The starting design is a 91-residue minibinder that lays its third and fourth helices against a DUF6884 domain-containing protein from a Heimdallarchaeota archaeon.

Target sequence: MSPPKYLLIISCGKKKSEELKHHALKAEEAYKGPMFQVINKAKRENRWGDNLKLGVVSAKYGFLRESDLITYYDLKMTKPIAKQLHSKVIESIRSWYYAELFSLIYVIMGKDYLASVKGLEDYIKTDVRIENMGGLGLGQRKLLDFLNSIDISGLDS

Starting binder sequence: MKEEEKLEKLLKEVENAKNREELMKKADAFVEEIIKNNPKMTEEQAEALREHPEAVLKKREKKEGKKLSFPEMRKIIAKGAKYEFLGYLSQ

Predicted complex (target, then binder):
């Protein structure tokens, strides 16, 4: 019996690694904002297992899987941009869902990003939870609560 | 390509369905063609895709506490098929 698989989707945020000025990085390494700080801490504390995947919504790229390479860019997400990306983001998440068969997809994103996933739960069979990040501290708390709620007891490095 | 033409024809049939019975029948036909054209798909993945049309309608009706109107039902099913077609084209 396979352990349940989880997908966490967050907004990319503004802060990026200085290394992006010199070479491409995986999306999971490229962003340095507060939500990524929580994720990186969880990884250092062995609370991030192989059954948890990260997706990122980006104003430039649409939807990124954790291992997708990006280069430096400076484009702020807006609601009009999020609406333009909607079909691409939904399709990308559906594609990954049917490749991995996630048991739960949890979305925490800022207000301007949420239009990119509007109605996602109607197009994916599994449980989908979509939350507004709210303020910075509230978003980090929601992410921590999610990480503490999932079963990581079977996870290995 | 012949596979893309057939899929696009089936997608249009889903979009133009006139009632629930026709909609679900056409959605099932579309899903089977997607599966046929994706030899790398595992049996588990194929079954998940076959279950998708009925499952998402039941999920939405459970959340809403009421039955969906046919136009809303068609919108959900047709959009799901469209996303699947776009995913096929991206391969």
């Amino acid at each position: 019996m396979s352990p349940p698989k989880y997908l966490l989707i967050i907004s990319c945020g503004k802060k990026k690694s200085e290394e992006l000025k010199h070479h491409a990085l995986k999306a999971e390494e490229a962003y340095k904002g507060p939500m990524f700080q929580v994720i990186n801490k969880a990884k250092r504390e062995n609370r991030w297992g192989d059954n948890l995947k990260l997706g990122v919504v980006s104003a430039k790229y649409g939807f990124l899987r954790e291992s997708d390479l990006i280069t430096y860019y400076d484009l702020k997400m807006t609601k009009p941009i999020a609406k333009q990306l909607h079909s691409k983001v939904i399709e990308s998440i559906r594609s990954w869902y049917y490749a991995e068969l996630f048991s739960l997809i949890y979305v925490i994103m800022g207000k301007d990003y949420l239009a990119s996933v509007k109605g996602l739960e109607d197009y994916i069979k599994t449980d989908v939870r979509i939350e507004n990040m709210g303020g910075l501290g509230l978003g980090q708390r929601k992410l921590l609560d999610f990480l503490n709620s999932i079963d990581i007891s079977g996870l290995d490095s | 390509m012949k596979e893309e033409e057939k899929l696009e024809k089936l997608l249009k049939e889903v979009e133009n369905a006139k009632n629930r019975e026709e909609l679900m029948k056409k959605a099932d036909a579309f899903v089977e063609e997607i599966i046929k054209n994706n030899p790398k798909m595992t049996e588990e993945q194929a079954e998940a895709l076959r279950e998708h049309p009925e499952a998402v309608l039941k999920k939405r009706e459970k959340k809403e506490g009421k039955k969906l109107s046919f136009p809303e039902m068609r919108k959900i099913i047709a959009k799901g098929a469209k996303y699947e077609f776009l995913g096929y084209l991206s391969q």

The site is formed mainly by a target helix bearing Arg94 and Tyr98, the nearby Leu101, and a loop from Glu121 to Thr126. The binder's helix 3 spans it, with Glu44 and Gln45 on Leu101, His52 hydrogen bonding to Arg94 and Tyr98, and Lys59 holding the loop's backbone. From helix 4, Tyr83 rests on Arg94 and Tyr123, and Glu84 forms a salt bridge with Arg94. Every structure and binding outcome here comes from computation rather than experiment.

Carrying L68I, the binder is probably a stronger binder than the running best, which so far is the starting design. Position 68 lies in a binder loop, and neither leucine nor its isomer makes steady contact with the target. The contacts therefore leave the gain unexplained. This mutant becomes the running best.

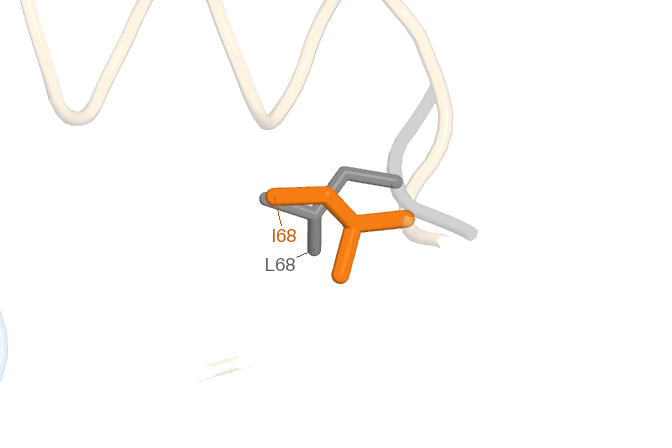
L68I, with no target residue near enough to draw; in all close-ups the old side chain is gray, the new one orange and target residues blue. In every panel, a dashed line is a polar contact in that particular model; some don't hold up in repeat predictions, and the text doesn't count them.

Here A55F/V56I/G80D is examined. Binding to the target is predicted to be greatly diminished. On helix 3, Phe55 lies against the target's Lys125 as alanine did, while Ile56 trades Asp122 and Lys125 for Tyr123. On helix 4, Asp80 replaces glycine's backbone hydrogen bond to Arg94 with a salt bridge and presses on Tyr123. The binder's Tyr83 loses its packing on Arg94. The added bulk may crowd the interface, but no single mutation can be blamed, and all three are dropped.

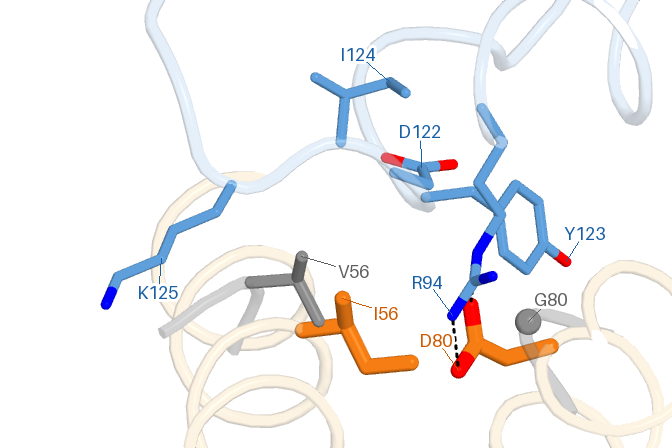
V56I and G80D beside the target's Arg94 and Asp122 to Lys125.

Following H52N, predicted binding is reduced. In the middle of helix 3, His52 hydrogen bonds to the target's Arg94 and Tyr98 and lies against Tyr98 and Tyr123. Asparagine keeps Tyr98 and finds the backbone of Lys125, but lets go of Arg94 and Tyr123. It may be too short to fill the space between the target's helix and loop. His52 stays.

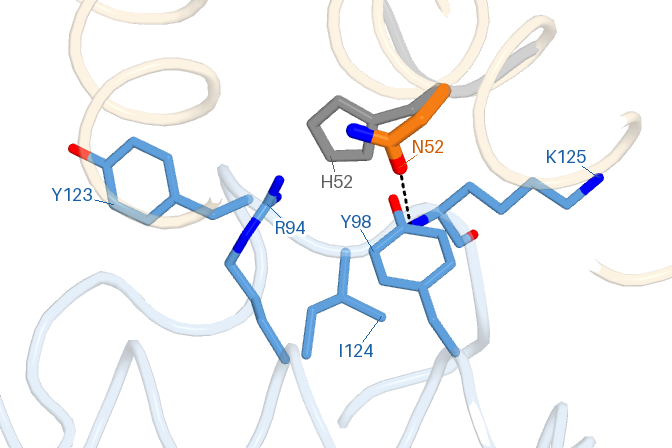
H52N among the target's Arg94, Tyr98, Tyr123, Ile124 and Lys125.

With N19S/A48L/G80D, the binder is probably much weaker than the running best. It has no reliably modelled position on the target, so there are no new contacts to read. Beforehand, Asn19 sits in a loop without steady target contact, Ala48 touches the target's Tyr98, and Gly80 bonds to Arg94. Both mutants containing G80D fare badly, which makes it a suspect, though neither isolates it. None of these mutations is kept.

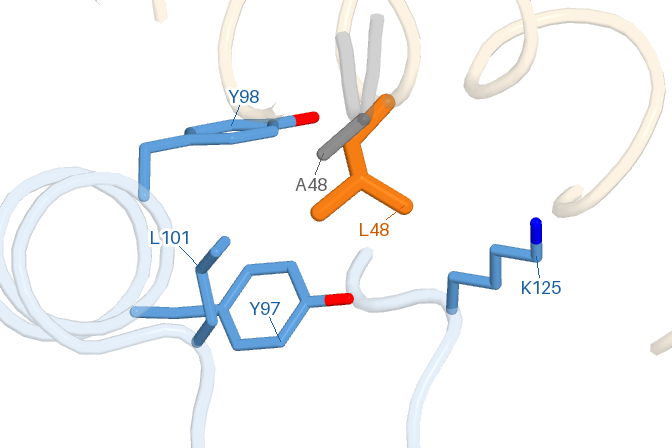
A48L near the target's Tyr97, Tyr98, Leu101 and Lys125.

Next comes E8K/V56I/G87I, which is expected to diminish binding. Position 8, on helix 1, has no steady target contact with either charge. Ile56 keeps the target's Asp122 but loses Lys125. On helix 4, where Gly87 only grazes Glu91, isoleucine reaches Glu91, Arg94 and Ser95, while Tyr83 again comes off Arg94. New contacts can evidently come at the expense of old ones, though the culprit here is uncertain. The running best stands.

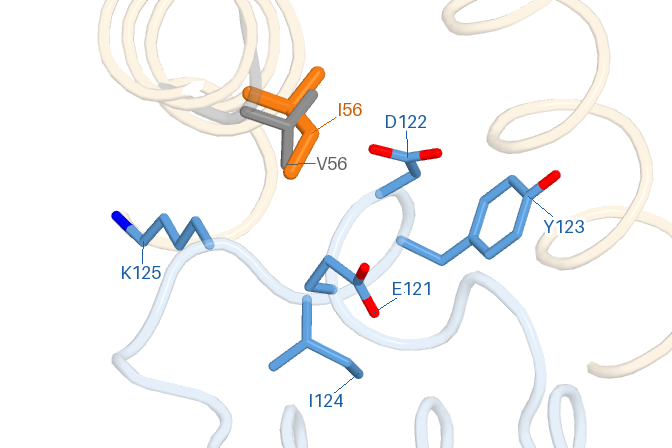
V56I against the target loop from Glu121 to Lys125.

After H52Q/P53A/E84Q, modelled binding is greatly enhanced. Gln52 keeps the hydrogen bond to the target's Tyr98, bonds to the backbone of Tyr123 and Lys125, and lies along Ile124 and Lys125. Longer than asparagine and more flexible than histidine, it plausibly bridges the target's helix and loop better. Position 53 has no steady contact before or after, but replacing proline restores a backbone NH and may steady helix 3. Gln84 turns the salt bridge with Arg94 into a neutral hydrogen bond. The three share the credit and pass into the running best.

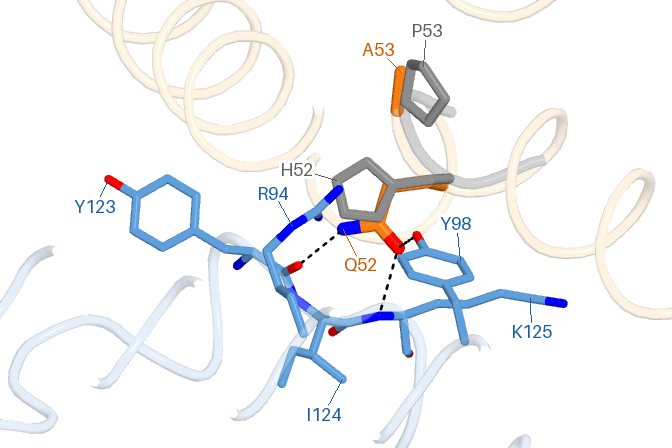
H52Q and P53A with the target's Arg94, Tyr98 and Tyr123 to Lys125.

Carrying E44Q/L86V, the binder probably binds far more weakly than the running best. Gln44, on helix 3, rests on the target's Leu101 as glutamate did, and Val86, on helix 4, settles against Glu91, which leucine only brushed. These small differences do not explain the loss. Removing a charge could matter, as could valine's poorer fit to a helix. Both mutations are discarded.

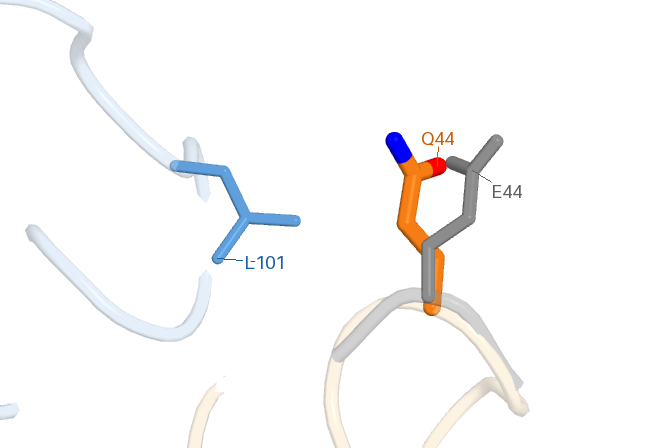
E44Q next to the target's Leu101.

Here A55Q/S90Y is examined. Predicted binding falls sharply, and no dependable arrangement of the complex emerges. Ala55 had been lying against the target's Lys125, with Ser90, at the end of helix 4, just touching Glu91. Both mutations add bulk. Together with the earlier Phe55 mutant, this hints at little room over Lys125, although position 55 is never changed alone. The small residues remain.

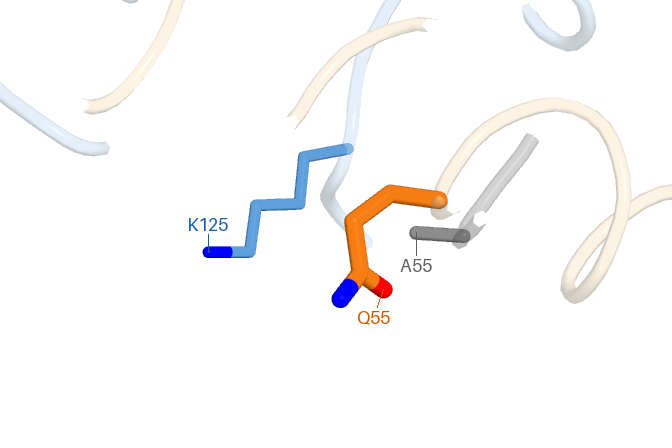
A55Q beside the target's Lys125.

Following A48L/L49M, binding is predicted to be enhanced. Ala48 and Leu49, on helix 3, both touched the target's Tyr98. Now the binder shifts, with Leu48 on Leu101 and Met49 covering both Tyr98 and Leu101, a natural match of hydrophobic surfaces. Gln52 gains a hydrogen bond to Tyr97 and Arg60 one to Tyr123, while Gln45 gives up its bonds to the backbone of Tyr98 and Ala99. The pair joins the running best. A48L was also in an earlier mutant that fared badly, so one poor combination does not rule out each of its members.

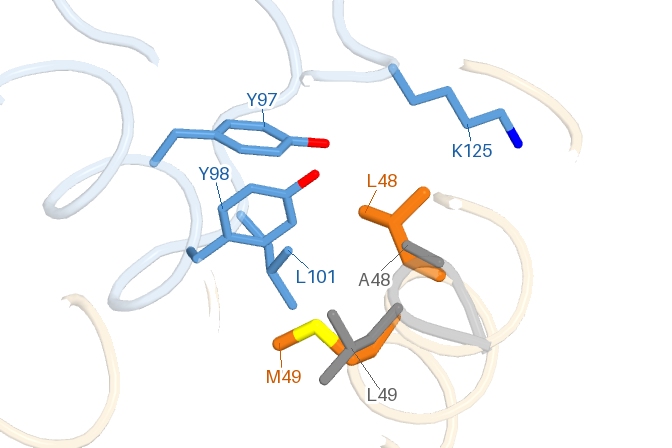
A48L and L49M with the target's Tyr97, Tyr98, Leu101 and Lys125, the old binder overlaid on the new pose.

With Q84T, the binder is probably far weaker than the running best. Gln84, on helix 4, by now rests on the target's Tyr98, whereas the shorter, branched threonine hydrogen bonds to Arg94. The binder moves again: Gln45 and Leu48 leave Leu101, and Gln52 loses its bond to Tyr97, though Glu44 meets Leu101 and Leu48 finds Tyr97. Glutamine's reach to Tyr98 may help hold the more favorable placement, and it is retained.

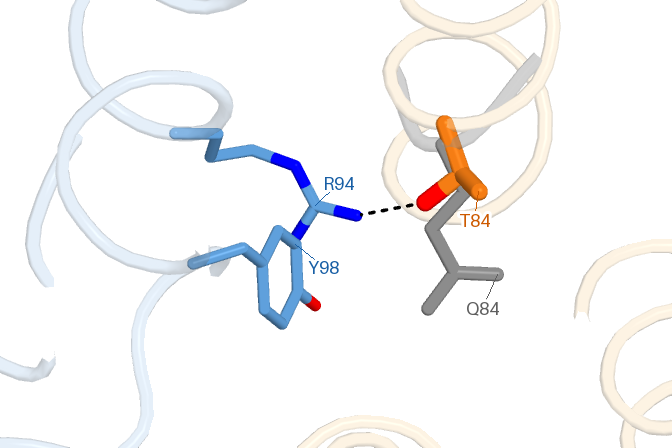
Q84T near the target's Arg94 and Tyr98, the old binder overlaid on the new pose.

The next mutant is M49Y. Its predicted binding is much diminished, with no trustworthy placement on the target. Methionine's slim, flexible chain lies across the target's Tyr98 and Leu101. Leucine was also accommodated here, so the likely difficulty is tyrosine's broad, rigid ring or its polar tip. Met49 stays.

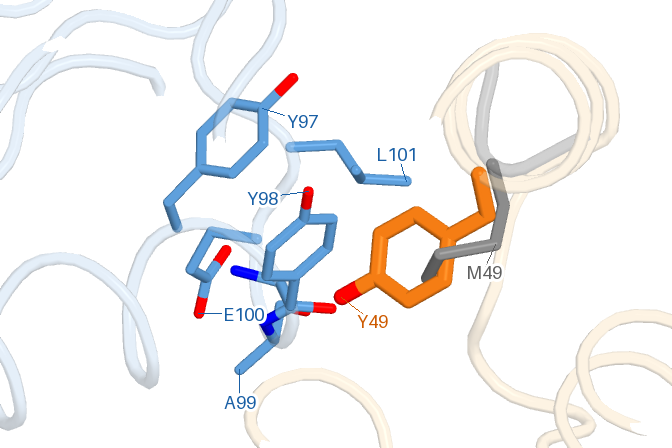
M49Y with the target's Tyr97 to Leu101, the mutant overlaid on the earlier pose.

Following L48M/R60E, expected binding drops steeply, and the complex can no longer be modelled with confidence. The mutations alter Leu48, which rests on the target's Leu101, and Arg60, farther along helix 3, which bonds to Tyr123. Glutamate puts a negative charge near the acidic Glu121 and Asp122, so repulsion is plausible, but the methionine may also contribute. Neither is adopted.

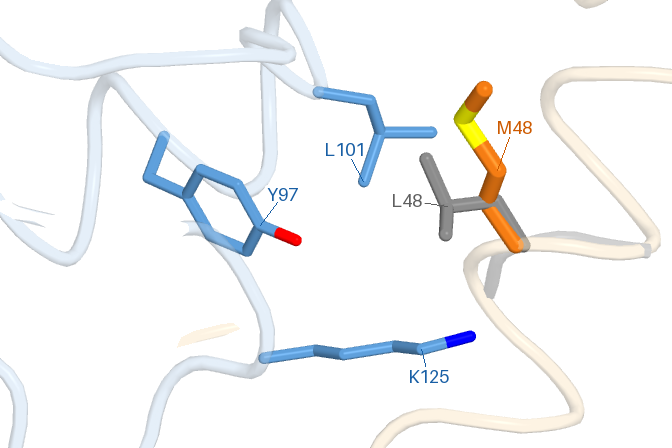
L48M near the target's Tyr97, Leu101 and Lys125, the mutant overlaid on the earlier pose.

Carrying Q45Y, the binder is probably much weaker than the running best. Gln45, early in helix 3, lies against the target's Leu101. A ring might seem a good partner for leucine, yet the mutant finds no convincing place on the target. Tyrosine is perhaps too bulky beside Leu48 and Met49, which share that partner. Gln45 is kept.

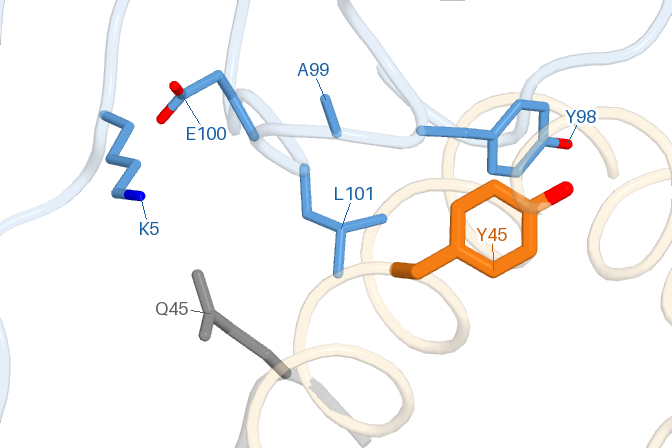
Q45Y with the target's Lys5 and Tyr98 to Leu101, the mutant overlaid on the earlier pose.

Here E44D/R60Y is examined. Binding is predicted to be greatly diminished. Glu44 only skims the target's Met1 and Ser2, and the shorter aspartate has no steady contact. Tyr60 has none either, so arginine's bond to Tyr123 is gone. Despite some new contacts elsewhere, Leu48 leaves Leu101, and both Val56 and Lys59 lose Ile124. Both mutants lacking Arg60 suggest that it helps secure the target loop, though each carries a second mutation. The running best is unchanged.

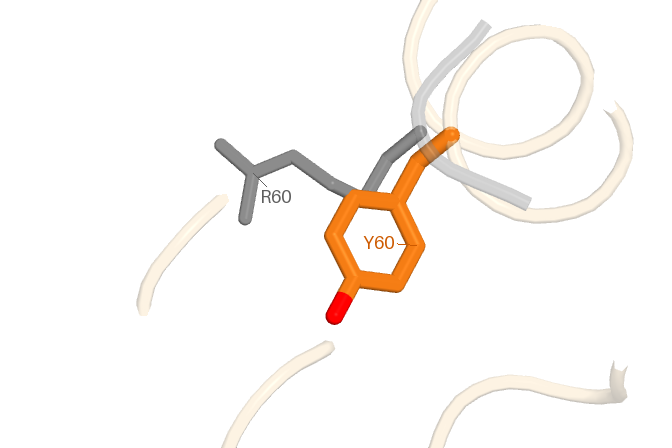
R60Y with no target residue near enough to draw, the old binder overlaid on the new pose.

After Y83E, predicted binding is severely reduced, leaving no credible bound arrangement. Tyr83 is the main contact of helix 4, nestling among the target's Glu91, Arg94, Tyr98 and Tyr123 and hydrogen bonding to Arg94. Glutamate could in principle pair with that arginine, but it probably cannot replace the ring's broad surface, and it brings a like charge near Glu91. Tyr83 remains.

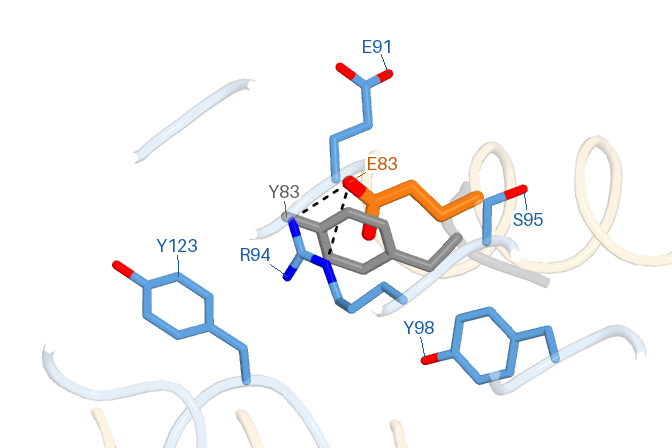
Y83E among the target's Glu91, Arg94, Ser95, Tyr98 and Tyr123.

With Q52R, the binder is probably far weaker than the running best, and its position on the target becomes uncertain. Gln52 bonds to the target's Tyr97, Tyr98 and Lys125 backbone, using an amide that can both donate and accept hydrogen bonds. Arginine's side chain only donates, is longer, and brings positive charge near Lys125 and Arg94. If asparagine is too short here, arginine seems too large or unsuitably charged. Gln52 stays.

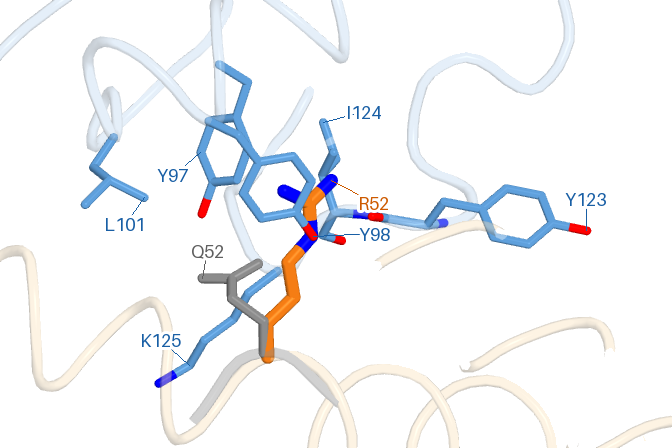
Q52R with the target's Tyr97, Tyr98, Leu101 and Tyr123 to Lys125, the mutant overlaid on the earlier pose.

Here Q45A/M49L/Q84I is examined. Expected binding is greatly diminished, with no well-defined complex. Gln45, Met49 and Gln84 together cover the target's Leu101 and Tyr98, and each replacement has less reach. Leu49 served in earlier designs, so it is not unusable in itself; shortening all three at once may leave this patch poorly covered. The mutant is set aside.

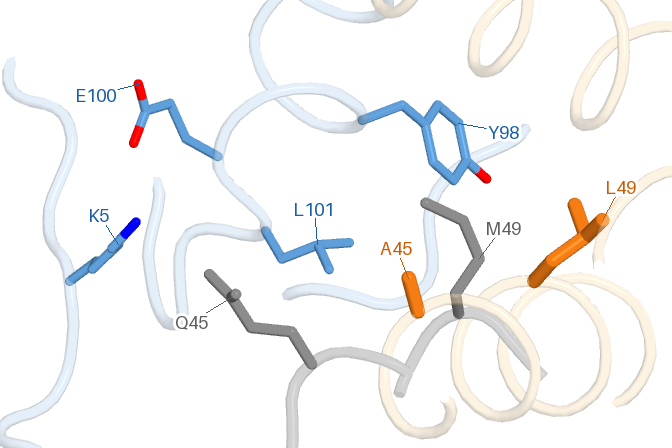
Q45A and M49L near the target's Lys5, Tyr98, Glu100 and Leu101, the mutant overlaid on the earlier pose.

The best design overall carries A48L/L49M/H52Q/P53A/L68I/E84Q. It is predicted to bind far better than the starting design, with a confidently modelled interface.

Final binder sequence: MKEEEKLEKLLKEVENAKNREELMKKADAFVEEIIKNNPKMTEEQAELMREQAEAVLKKREKKEGKKISFPEMRKIIAKGAKYQFLGYLSQ

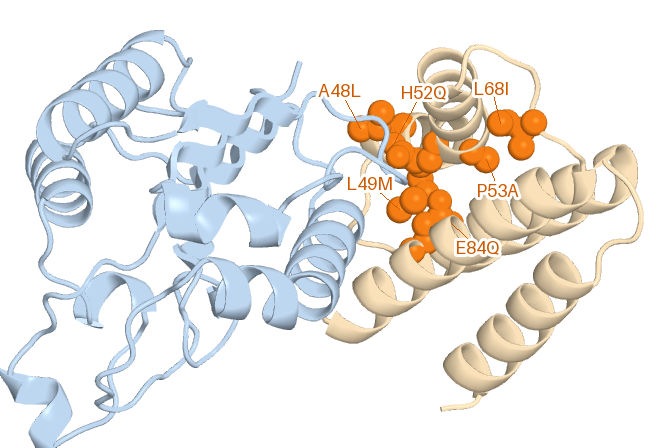
The final complex, with the target pale blue, the binder pale orange and side chains that differ from the start as orange spheres.

The predictions favor a binder that covers the target's Tyr98 and Leu101 while holding the loop from Glu121 to Thr126. For the first task they favor nonaromatic hydrophobic side chains, Leu48 and Met49, flanked by glutamines at 45 and 84. At 52 they favor a neutral amide long enough to link Tyr97 and Tyr98 to the loop's backbone. Along the loop, the favored design keeps compact Ala55 and Val56, with Glu51 paired to Lys125, Lys59 on the backbone, Arg60 on Tyr123 and Lys63 paired to Asp122. On helix 4, the predictions favor the aromatic ring of Tyr83, set among Arg94, Tyr98 and Tyr123.

Single mutations argue against tyrosine at 45 or 49, asparagine or arginine at 52, glutamate at 83 and threonine at 84. Combined mutations suggest, less firmly, avoiding bulk at 55, isoleucine at 56, aspartate at 80, and the replacement of Glu44 or Arg60. Throughout, the predictions favor side chains that fit their space and preserve neighboring contacts over those that merely add a salt bridge or more surface.